The surface that this binder covers belongs to the beta subunit of archaeal prefoldin, a chaperone that hands unfolded proteins on to a chaperonin. It is a long face built from two helices, one near each end of the chain. A greasy strip runs along it, bordered by many charged side chains, most of them basic.

Target sequence: MEKRQSSASGRAQQLIQQLQVLGERLSLFKQRKREIERALEELKELQQEEPEVYRFIGSSVLIKESKGEVIESLEEELPMIKSQIKTLERQTRAGRQQLGKLLREAEEGK

Starting binder, 85 residues: SEEEEEEEEEEEKKERLIELLRLLLRAFDEFQEALDELEEAEEESPESPPSFGESPGEERAERNVRRAQRMSQYAASLVLDFLQQ

Backbone model:
Amino acid sequence: MEKRQSSASGRAQQLIQQLQVLGERLSLFKQRKREIERALEELKELQQEEPEVYRFIGSSVLIKESKGEVIESLEEELPMIKSQIKTLERQTRAGRQQLGKLLREAEEGK
Amino acid sequence: SEEEEEEEEEEEKKERLIELLRLLLRAFDEFQEALDELEEAEEESPESPPSFGESPGEERAERNVRRAQRMSQYAASLVLDFLQQ
């Protein structure tokens, strides 16, 4: 015989925890989006091409590339970040709607 | 009687849960509004960056997002703590 509170409570806990994770991810992706947009604006305002080959730096193999290559890479990443933001916003909105349903059911004496 | 006390305790818990869920939903709605306002502020200030900085409107909107997110996380923790009792 299951406890009524523990079964419905478990679903509410999972929903709320999911919404917290979604909110954290959404903030991180929006921050990345702002970083990319700011970098693109700054790089495009620099008219001078700097013919630098980016060095490998650090623990991973990093190549410091020309301004044009950095712009191209950021312009490829930006739409993927925007798509992830839209997905996260839809999931957050859906979860908020489920919380609203739980609230309405509780208010109606269920 | 014991049955009446259990019924009153369940009703009090239900009322508390309703209060906490209302708080949480309000916090999520404010968080969503803050995110929308930040997006609008970013679109209205495309002349960045003459100085690398965010406009005052973007800075304010970003602070509002952080505050609203903290409020939503706090409200969620209150509900989770209540549900785990």
């Amino acid at each position: 015989m299951e406890k009524r509170q523990s079964s419905a409570s478990g679903r509410a806990q999972q929903l709320i925890q999911q919404l917290q994770v979604l909110g954290e991810r959404l903030s991180l992706f929006k921050q990345r989006k702002r970083e990319i947009e700011r970098a693109l604006e700054e790089l495009k305002e620099l008219q001078q091409e700097e013919p630098e080959v980016y060095r490998f730096i650090g623990s991973s193999v990093l190549i410091k590339e020309s301004k044009g290559e950095v712009i191209e890479s950021l312009e490829e990443e930006l739409p993927m970040i925007k798509s992830q933001i839209k997905t996260l916003e839809r999931q957050t909105r859906a979860g908020r709607q489920q919380l609203g349903k739980l609230l309405r059911e509780a208010e109606e004496g269920k | 009687s014991e049955e009446e006390e259990e019924e009153e305790e369940e009703e009090e818990k239900k009322e508390r849960l309703i209060e906490l869920l209302r708080l949480l939903l309000r916090a999520f709605d404010e968080f969503q509004e803050a995110l929308d306002e930040l997006e609008e502020a970013e679109e209205e200030s495309p002349e960045s960056p003459p100085s690398f900085g965010e406009s005052p409107g973007e800075e304010r909107a970003e602070r509002n997002v952080r505050r609203a997110q903290r409020m939503s996380q706090y409200a969620a923790s209150l509900v989770l703590d209540f549900l785990q009792q």

On the target, I16, L19, L26, L99 and L103 supply much of the greasy strip. Around them lie the basic residues K30, K33, R34, R38 and R96, with acidic ones such as E37, E41 and E107 in between. The binder answered with two helices joined by a loop. From its first helix, I18, L21, L24, L25, F28 and L35 faced the target; from its second, A76, V79, L80 and L83 did. Charged pairs framed this core, among them binder R22 with target E107 and binder D29 with target R96.

No laboratory test stands behind what follows: the structures and the effects on binding alike were computed by models. Each variant is compared with the parent sequence, the best design reached up to that point.

Variant 1: Q32L

If the binder was given Q32L, it would likely bind the target better, according to the prediction. Residue 32 sits in the first helix, opposite the target's C-terminal helix. The glutamine had made only slight contact with target T92 and R93, whereas the leucine packed against T92 and R96. A plausible reason is that a nonpolar side chain gained more from this packing than a polar one did. Q32L was kept in the parent sequence.

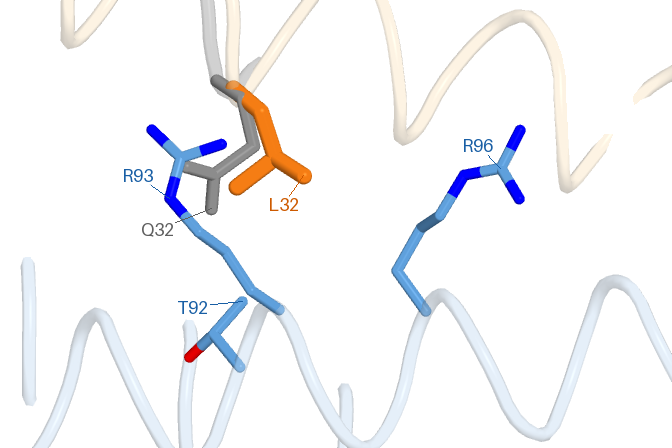
Close-up of Q32L, with the old side chain in gray, the new one in orange and target residues T92, R93 and R96 in blue. In every panel, a dashed line is a polar contact in that particular model; the text goes by what most predictions agree on, which may be fewer bonds.

Variant 2: S51G

As long as S51G was included, the binder was predicted to track the parent sequence closely. S51 lies in the loop between the helices, and neither serine nor glycine held a lasting contact with the target there. Elsewhere in the model, binder P50 came to rest on target E45, and binder E58 paired with target R34. These additions brought no predicted gain, and the contacts do not show why. The serine stayed.

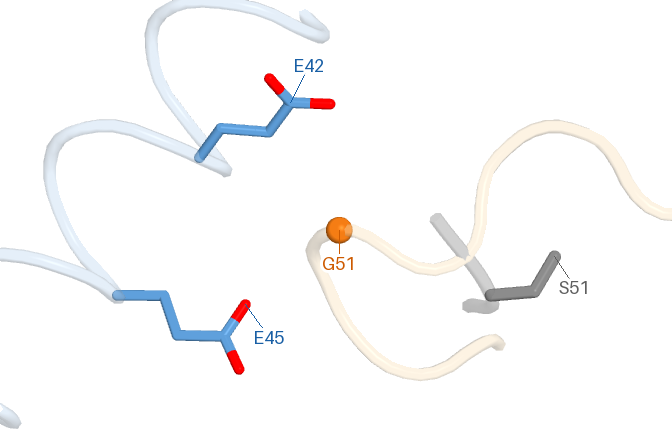
Close-up of S51G, with the old binder laid onto the new pose and target residues E42 and E45 shown.

Variant 3: P46I and L80F

For binding to the target, P46I and L80F together were predicted to be beneficial. Residue 46 ends the first helix; its proline had no lasting contact, and the isoleucine only grazed target E41. Residue 80, in the second helix, packed on target Q13, I16 and Q17 both as leucine and as phenylalanine. Binder F28 also gained packing on G23, and L35 on S27. More nonpolar surface may have helped, but the edits were made together, so neither can claim the credit. Both joined the parent sequence.

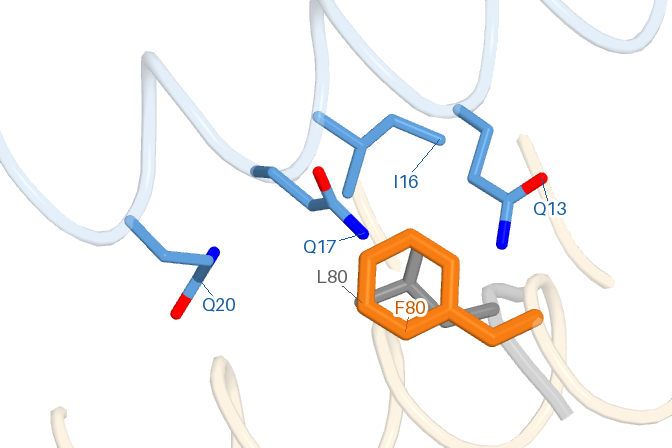
Close-up of L80F, with target residues Q13, I16, Q17 and Q20.

Variant 4: E15R

If the binder was given E15R, it would likely bind the target no differently, by the model's estimate. Residue 15 is near the start of the first helix. Neither the acidic glutamate nor the basic arginine settled against the target, so reversing the charge probably had little to act on. The one change noted elsewhere was binder E39 coming close to target E89, a pairing of like charges. The parent sequence kept E15.

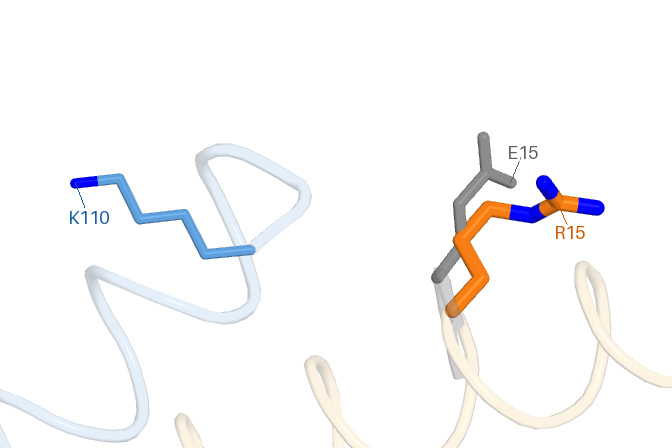
Close-up of E15R, with target residue K110.

Variant 5: E15Q and E54M

As long as E15Q and E54M were included, the binder was expected to track the parent sequence closely. Position 15 again made no lasting contact. In the loop, E54 had formed a salt bridge with target R38; M54 lost that charge pairing but packed on the same arginine. One contact may have made up for the other, though the paired edits cannot prove it. Neither edit was adopted.

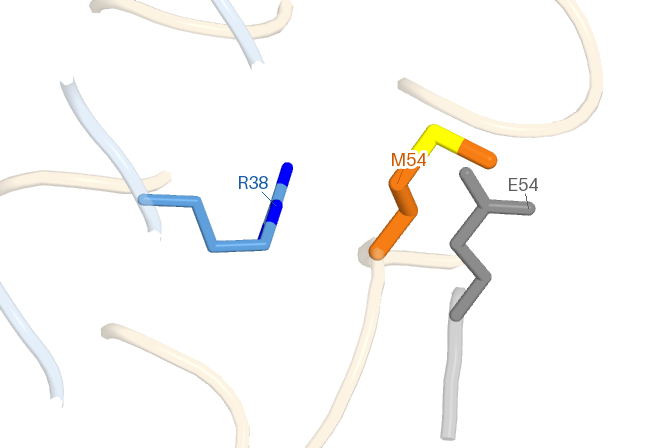
Close-up of E54M, with target residue R38.

Variant 6: L25Q

For binding to the target, L25Q was predicted to be inconsequential. L25 sits in the first helix and packed on target R96, L99 and L103. Glutamine gave up the two leucines, kept its packing on R96 and added a hydrogen bond to that arginine. Binder F28 also lost its packing on G23. The new polar contact may have offset the lost greasy ones. The leucine remained in the parent sequence.

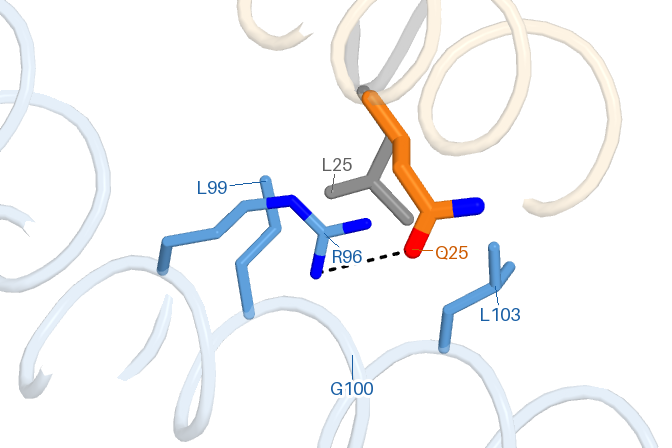
Close-up of L25Q, with target residues R96, L99, G100 and L103.

Variant 7: Q84A

If the binder was given Q84A, it would likely bind the target no differently, the prediction held. Q84 is next to last in the chain, at the end of the second helix, and had touched target Q13 only lightly. Alanine, which is shorter and nonpolar, lost even that. So slight a contact probably contributed little to begin with. Q84 was retained.

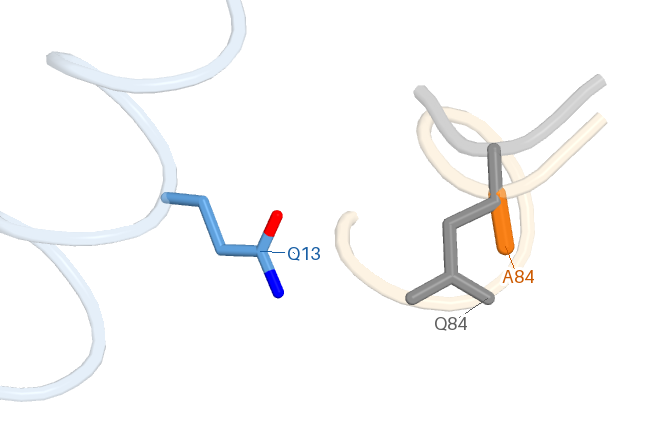
Close-up of Q84A, with target residue Q13.

Variant 8: L38F

As long as L38F was included, the binder was modelled to track the parent sequence closely. L38, in the first helix, packed on target R34, and the larger, aromatic phenylalanine did the same. Nearby, binder E42 exchanged its salt bridge with R34 for one with K33, and binder E39 approached target E89, like charge to like. The added bulk thus brought no new partner for residue 38 itself. The leucine was left in place.

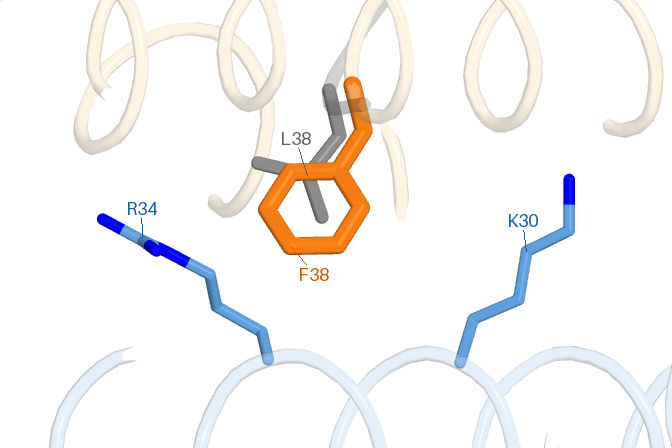
Close-up of L38F, with target residues K30 and R34.

Variant 9: L38G

For binding to the target, L38G was also predicted to be inconsequential. Glycine has no side chain beyond a hydrogen, and the packing on target R34 disappeared. Binder F28 lost its contact with G23 as well, and E39 again came near target E89. Since enlarging residue 38 and stripping it away both left the prediction unchanged, its contact with R34 probably carries little weight. L38 stayed in the parent sequence.

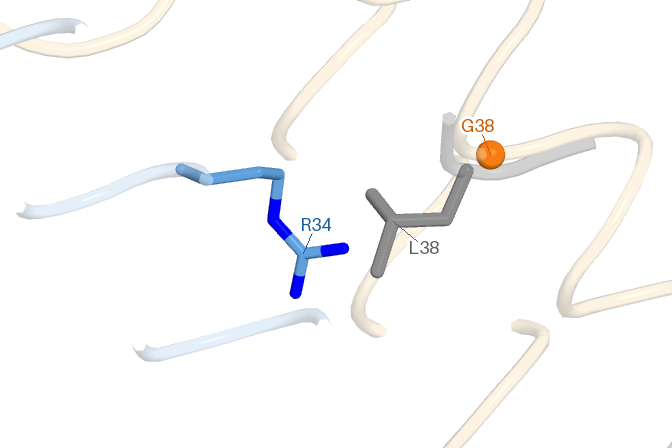
Close-up of L38G, with target residue R34.

Variant 10: F31Y

If the binder was given F31Y, it would likely bind the target worse, according to the model. F31, in the middle of the first helix, packed on target G23 and S27. Tyrosine kept the aromatic ring and added a hydroxyl group. It still packed on G23 and gained a hydrogen bond to that residue's backbone, but it lost S27. The polar group may have suited this spot poorly, despite its new bond. The phenylalanine was kept.

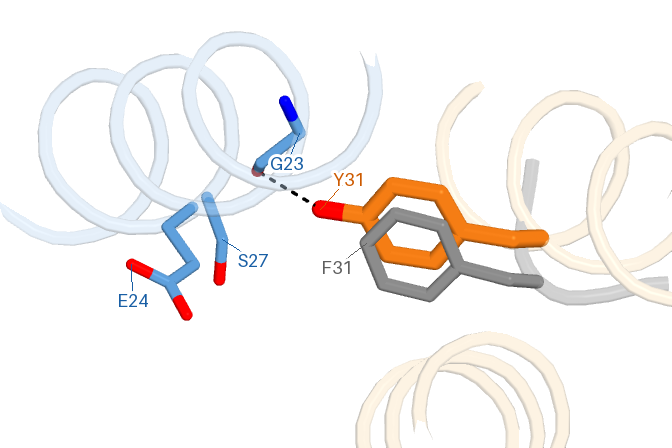
Close-up of F31Y, with target residues G23, E24 and S27.

Variant 11: L25M and E62Q

As long as L25M and E62Q were included, the binder was predicted to track the parent sequence closely. M25, also nonpolar, kept the packing on target R96, L99 and L103 and added G100. In the second helix, E62 had paired with target R34; the uncharged glutamine could not form that salt bridge and made no lasting contact. Any separate effects of the two edits remain hidden. Neither was taken up.

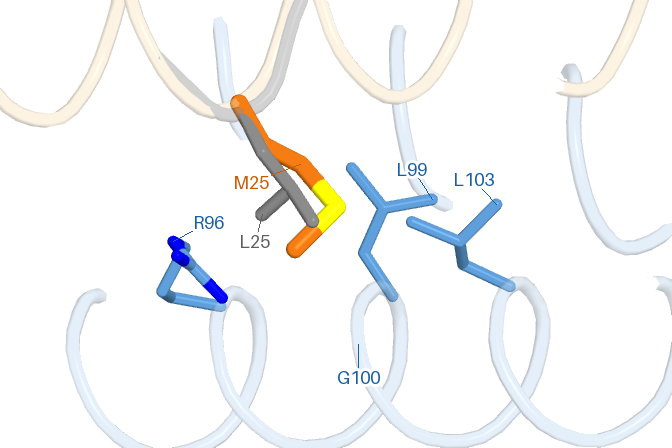
Close-up of L25M, with target residues R96, L99, G100 and L103.

Variant 12: Q69Y

For binding to the target, Q69Y was predicted to be harmful. Q69, in the second helix, had brushed against target E24 and S27. Tyrosine packed on G23 and E24 and formed a hydrogen bond to the backbone of Q20, while binder L35 gained packing on K30. In exchange, F28 lost G23, F31 lost S27, and S72 lost its hydrogen bond to Q20. The larger side chain probably disturbed its neighbors more than its own contacts repaid. Q69 was retained.

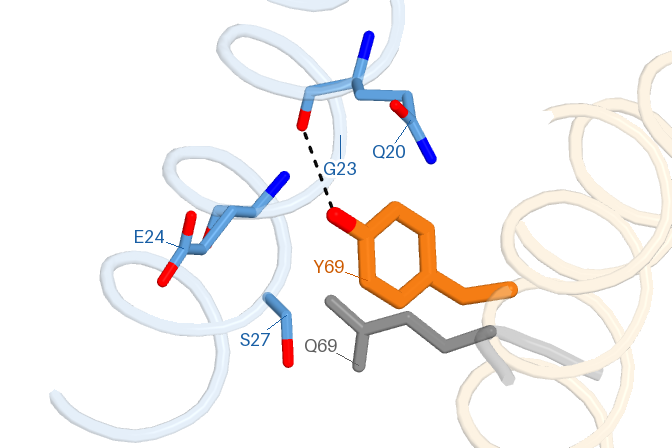
Close-up of Q69Y, with target residues Q20, G23, E24 and S27.

Variant 13: E42S

If the binder was given E42S, it would likely bind the target better, the model indicated. E42, late in the first helix, both packed on target R34 and formed a salt bridge with it. Serine, small and uncharged, kept the packing but not the charge pairing, and binder E39 lost its salt bridge with K30. On contacts alone, this looks like a loss, so they do not explain the predicted gain. E42S entered the parent sequence.

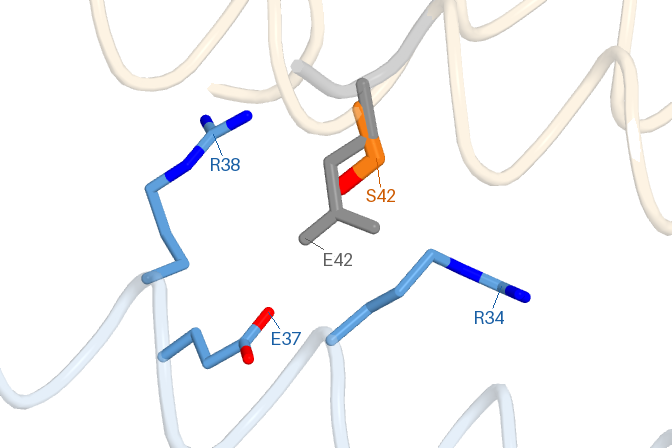
Close-up of E42S, with target residues R34, E37 and R38.

Variant 14: S51G and Q84S

As long as S51G and Q84S were included, the binder was expected to track the parent sequence closely. Loop residue 51 again made no lasting contact in either form. At position 84, serine grazed target Q13 just as glutamine had. With so little changed at the interface, an unchanged prediction is unsurprising. The parent sequence kept S51 and Q84.

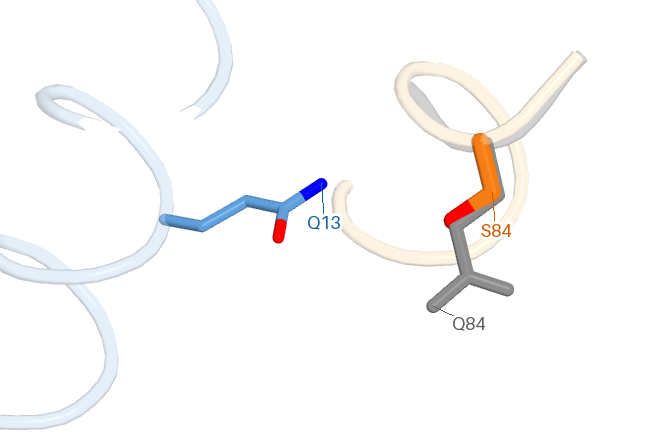
Close-up of Q84S, with target residue Q13.

Variant 15: E11G and E12Q

For binding to the target, E11G and E12Q together were predicted to be inconsequential. Both positions belong to the acidic run that opens the first helix. Neither the original glutamates nor their uncharged replacements held a lasting contact with the target, which probably accounts for the result. The two glutamates stayed.

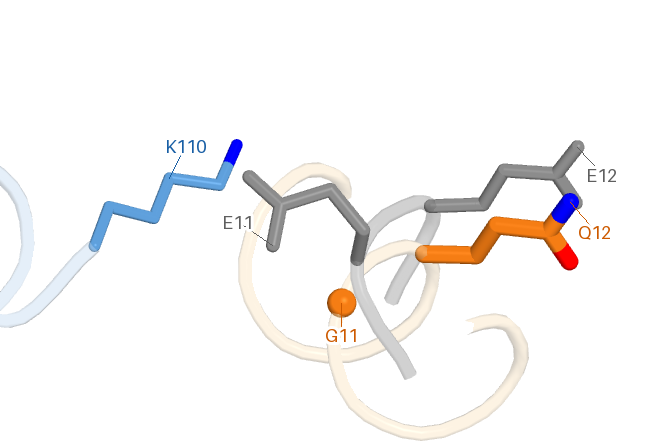
Close-up of E11G and E12Q, with target residue K110.

Variant 16: F80H

If the binder was given F80H, it would likely bind the target no differently, by the model's reckoning. F80 packed on target Q13, I16 and Q17. Histidine, a smaller and more polar ring, held only Q13. The lost packing had no visible cost in the prediction, and the contacts do not say why. The parent sequence retained F80.

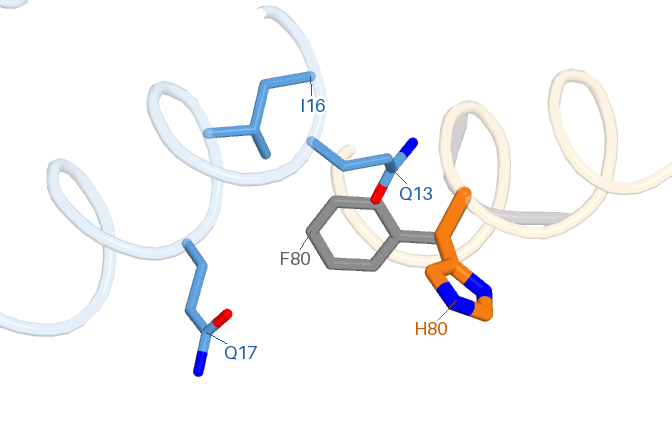
Close-up of F80H, with target residues Q13, I16 and Q17.

Variant 17: K14L

As long as K14L was included, the binder was predicted to track the parent sequence closely. K14, early in the first helix, had lightly touched target G109 and K110. The nonpolar leucine packed on A106 and K110, and neighboring E15 also came to pack on K110. This extra contact, near the end of the target chain, added no predicted benefit, and the model gives no clear reason. K14 was kept.

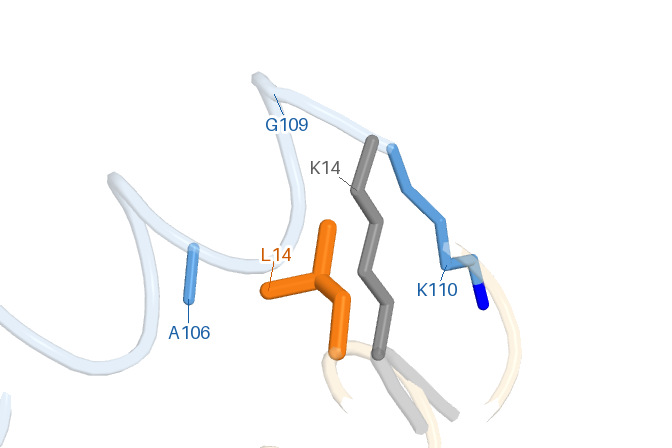
Close-up of K14L, with target residues A106, G109 and K110.

The best design overall was therefore the starting binder with Q32L, P46I, L80F and E42S. It was predicted to bind far better than the start, and its modelled interface was a confident one.

Final binder: SEEEEEEEEEEEKKERLIELLRLLLRAFDEFLEALDELEEASEESIESPPSFGESPGEERAERNVRRAQRMSQYAASLVFDFLQQ

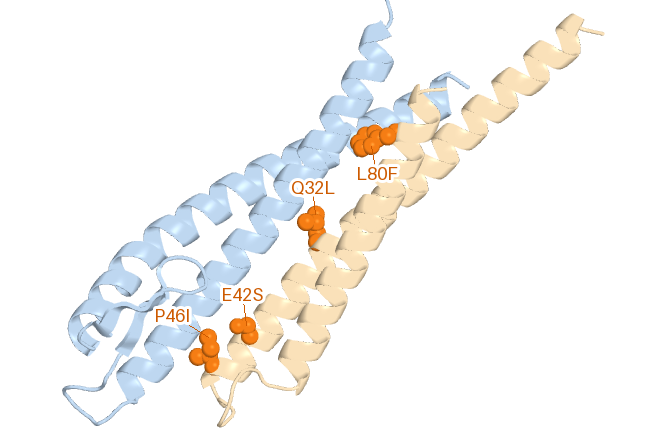
The whole final complex, with the target in pale blue, the binder in pale orange and the side chains that differ from the start as orange spheres.

What this target wants from a binder

The predictions favor a nonpolar core on two helices. In the final model, I18, L21, L24, L25 and F28 of the first helix met the target's greasy strip, as did A76, V79, F80 and L83 of the second. Most of these were never varied, so their importance is inferred from their contacts. Position 25 tolerated glutamine, and position 80 tolerated histidine, so not every core contact is equally demanding.

The clearest preferences lie in the first helix. Position 32 favors leucine over glutamine, and position 31 favors phenylalanine over tyrosine. Position 42 favors serine over glutamate, even at the cost of a salt bridge. Isoleucine at 46 and phenylalanine at 80 are favored as a pair, with their separate shares unknown.

Charged partners still suit the rim: in the final model, binder R22 met target E107, and binder D29 met target R96. Neither was tested by an edit. The predictions warn against adding a hydroxyl at position 31 or a bulky tyrosine at 69, even where new hydrogen bonds form. They also suggest spending little effort on positions 14, 15, 38, 51 and 84, where the edits tried made no predicted difference. A new contact, in short, is not by itself a predicted gain.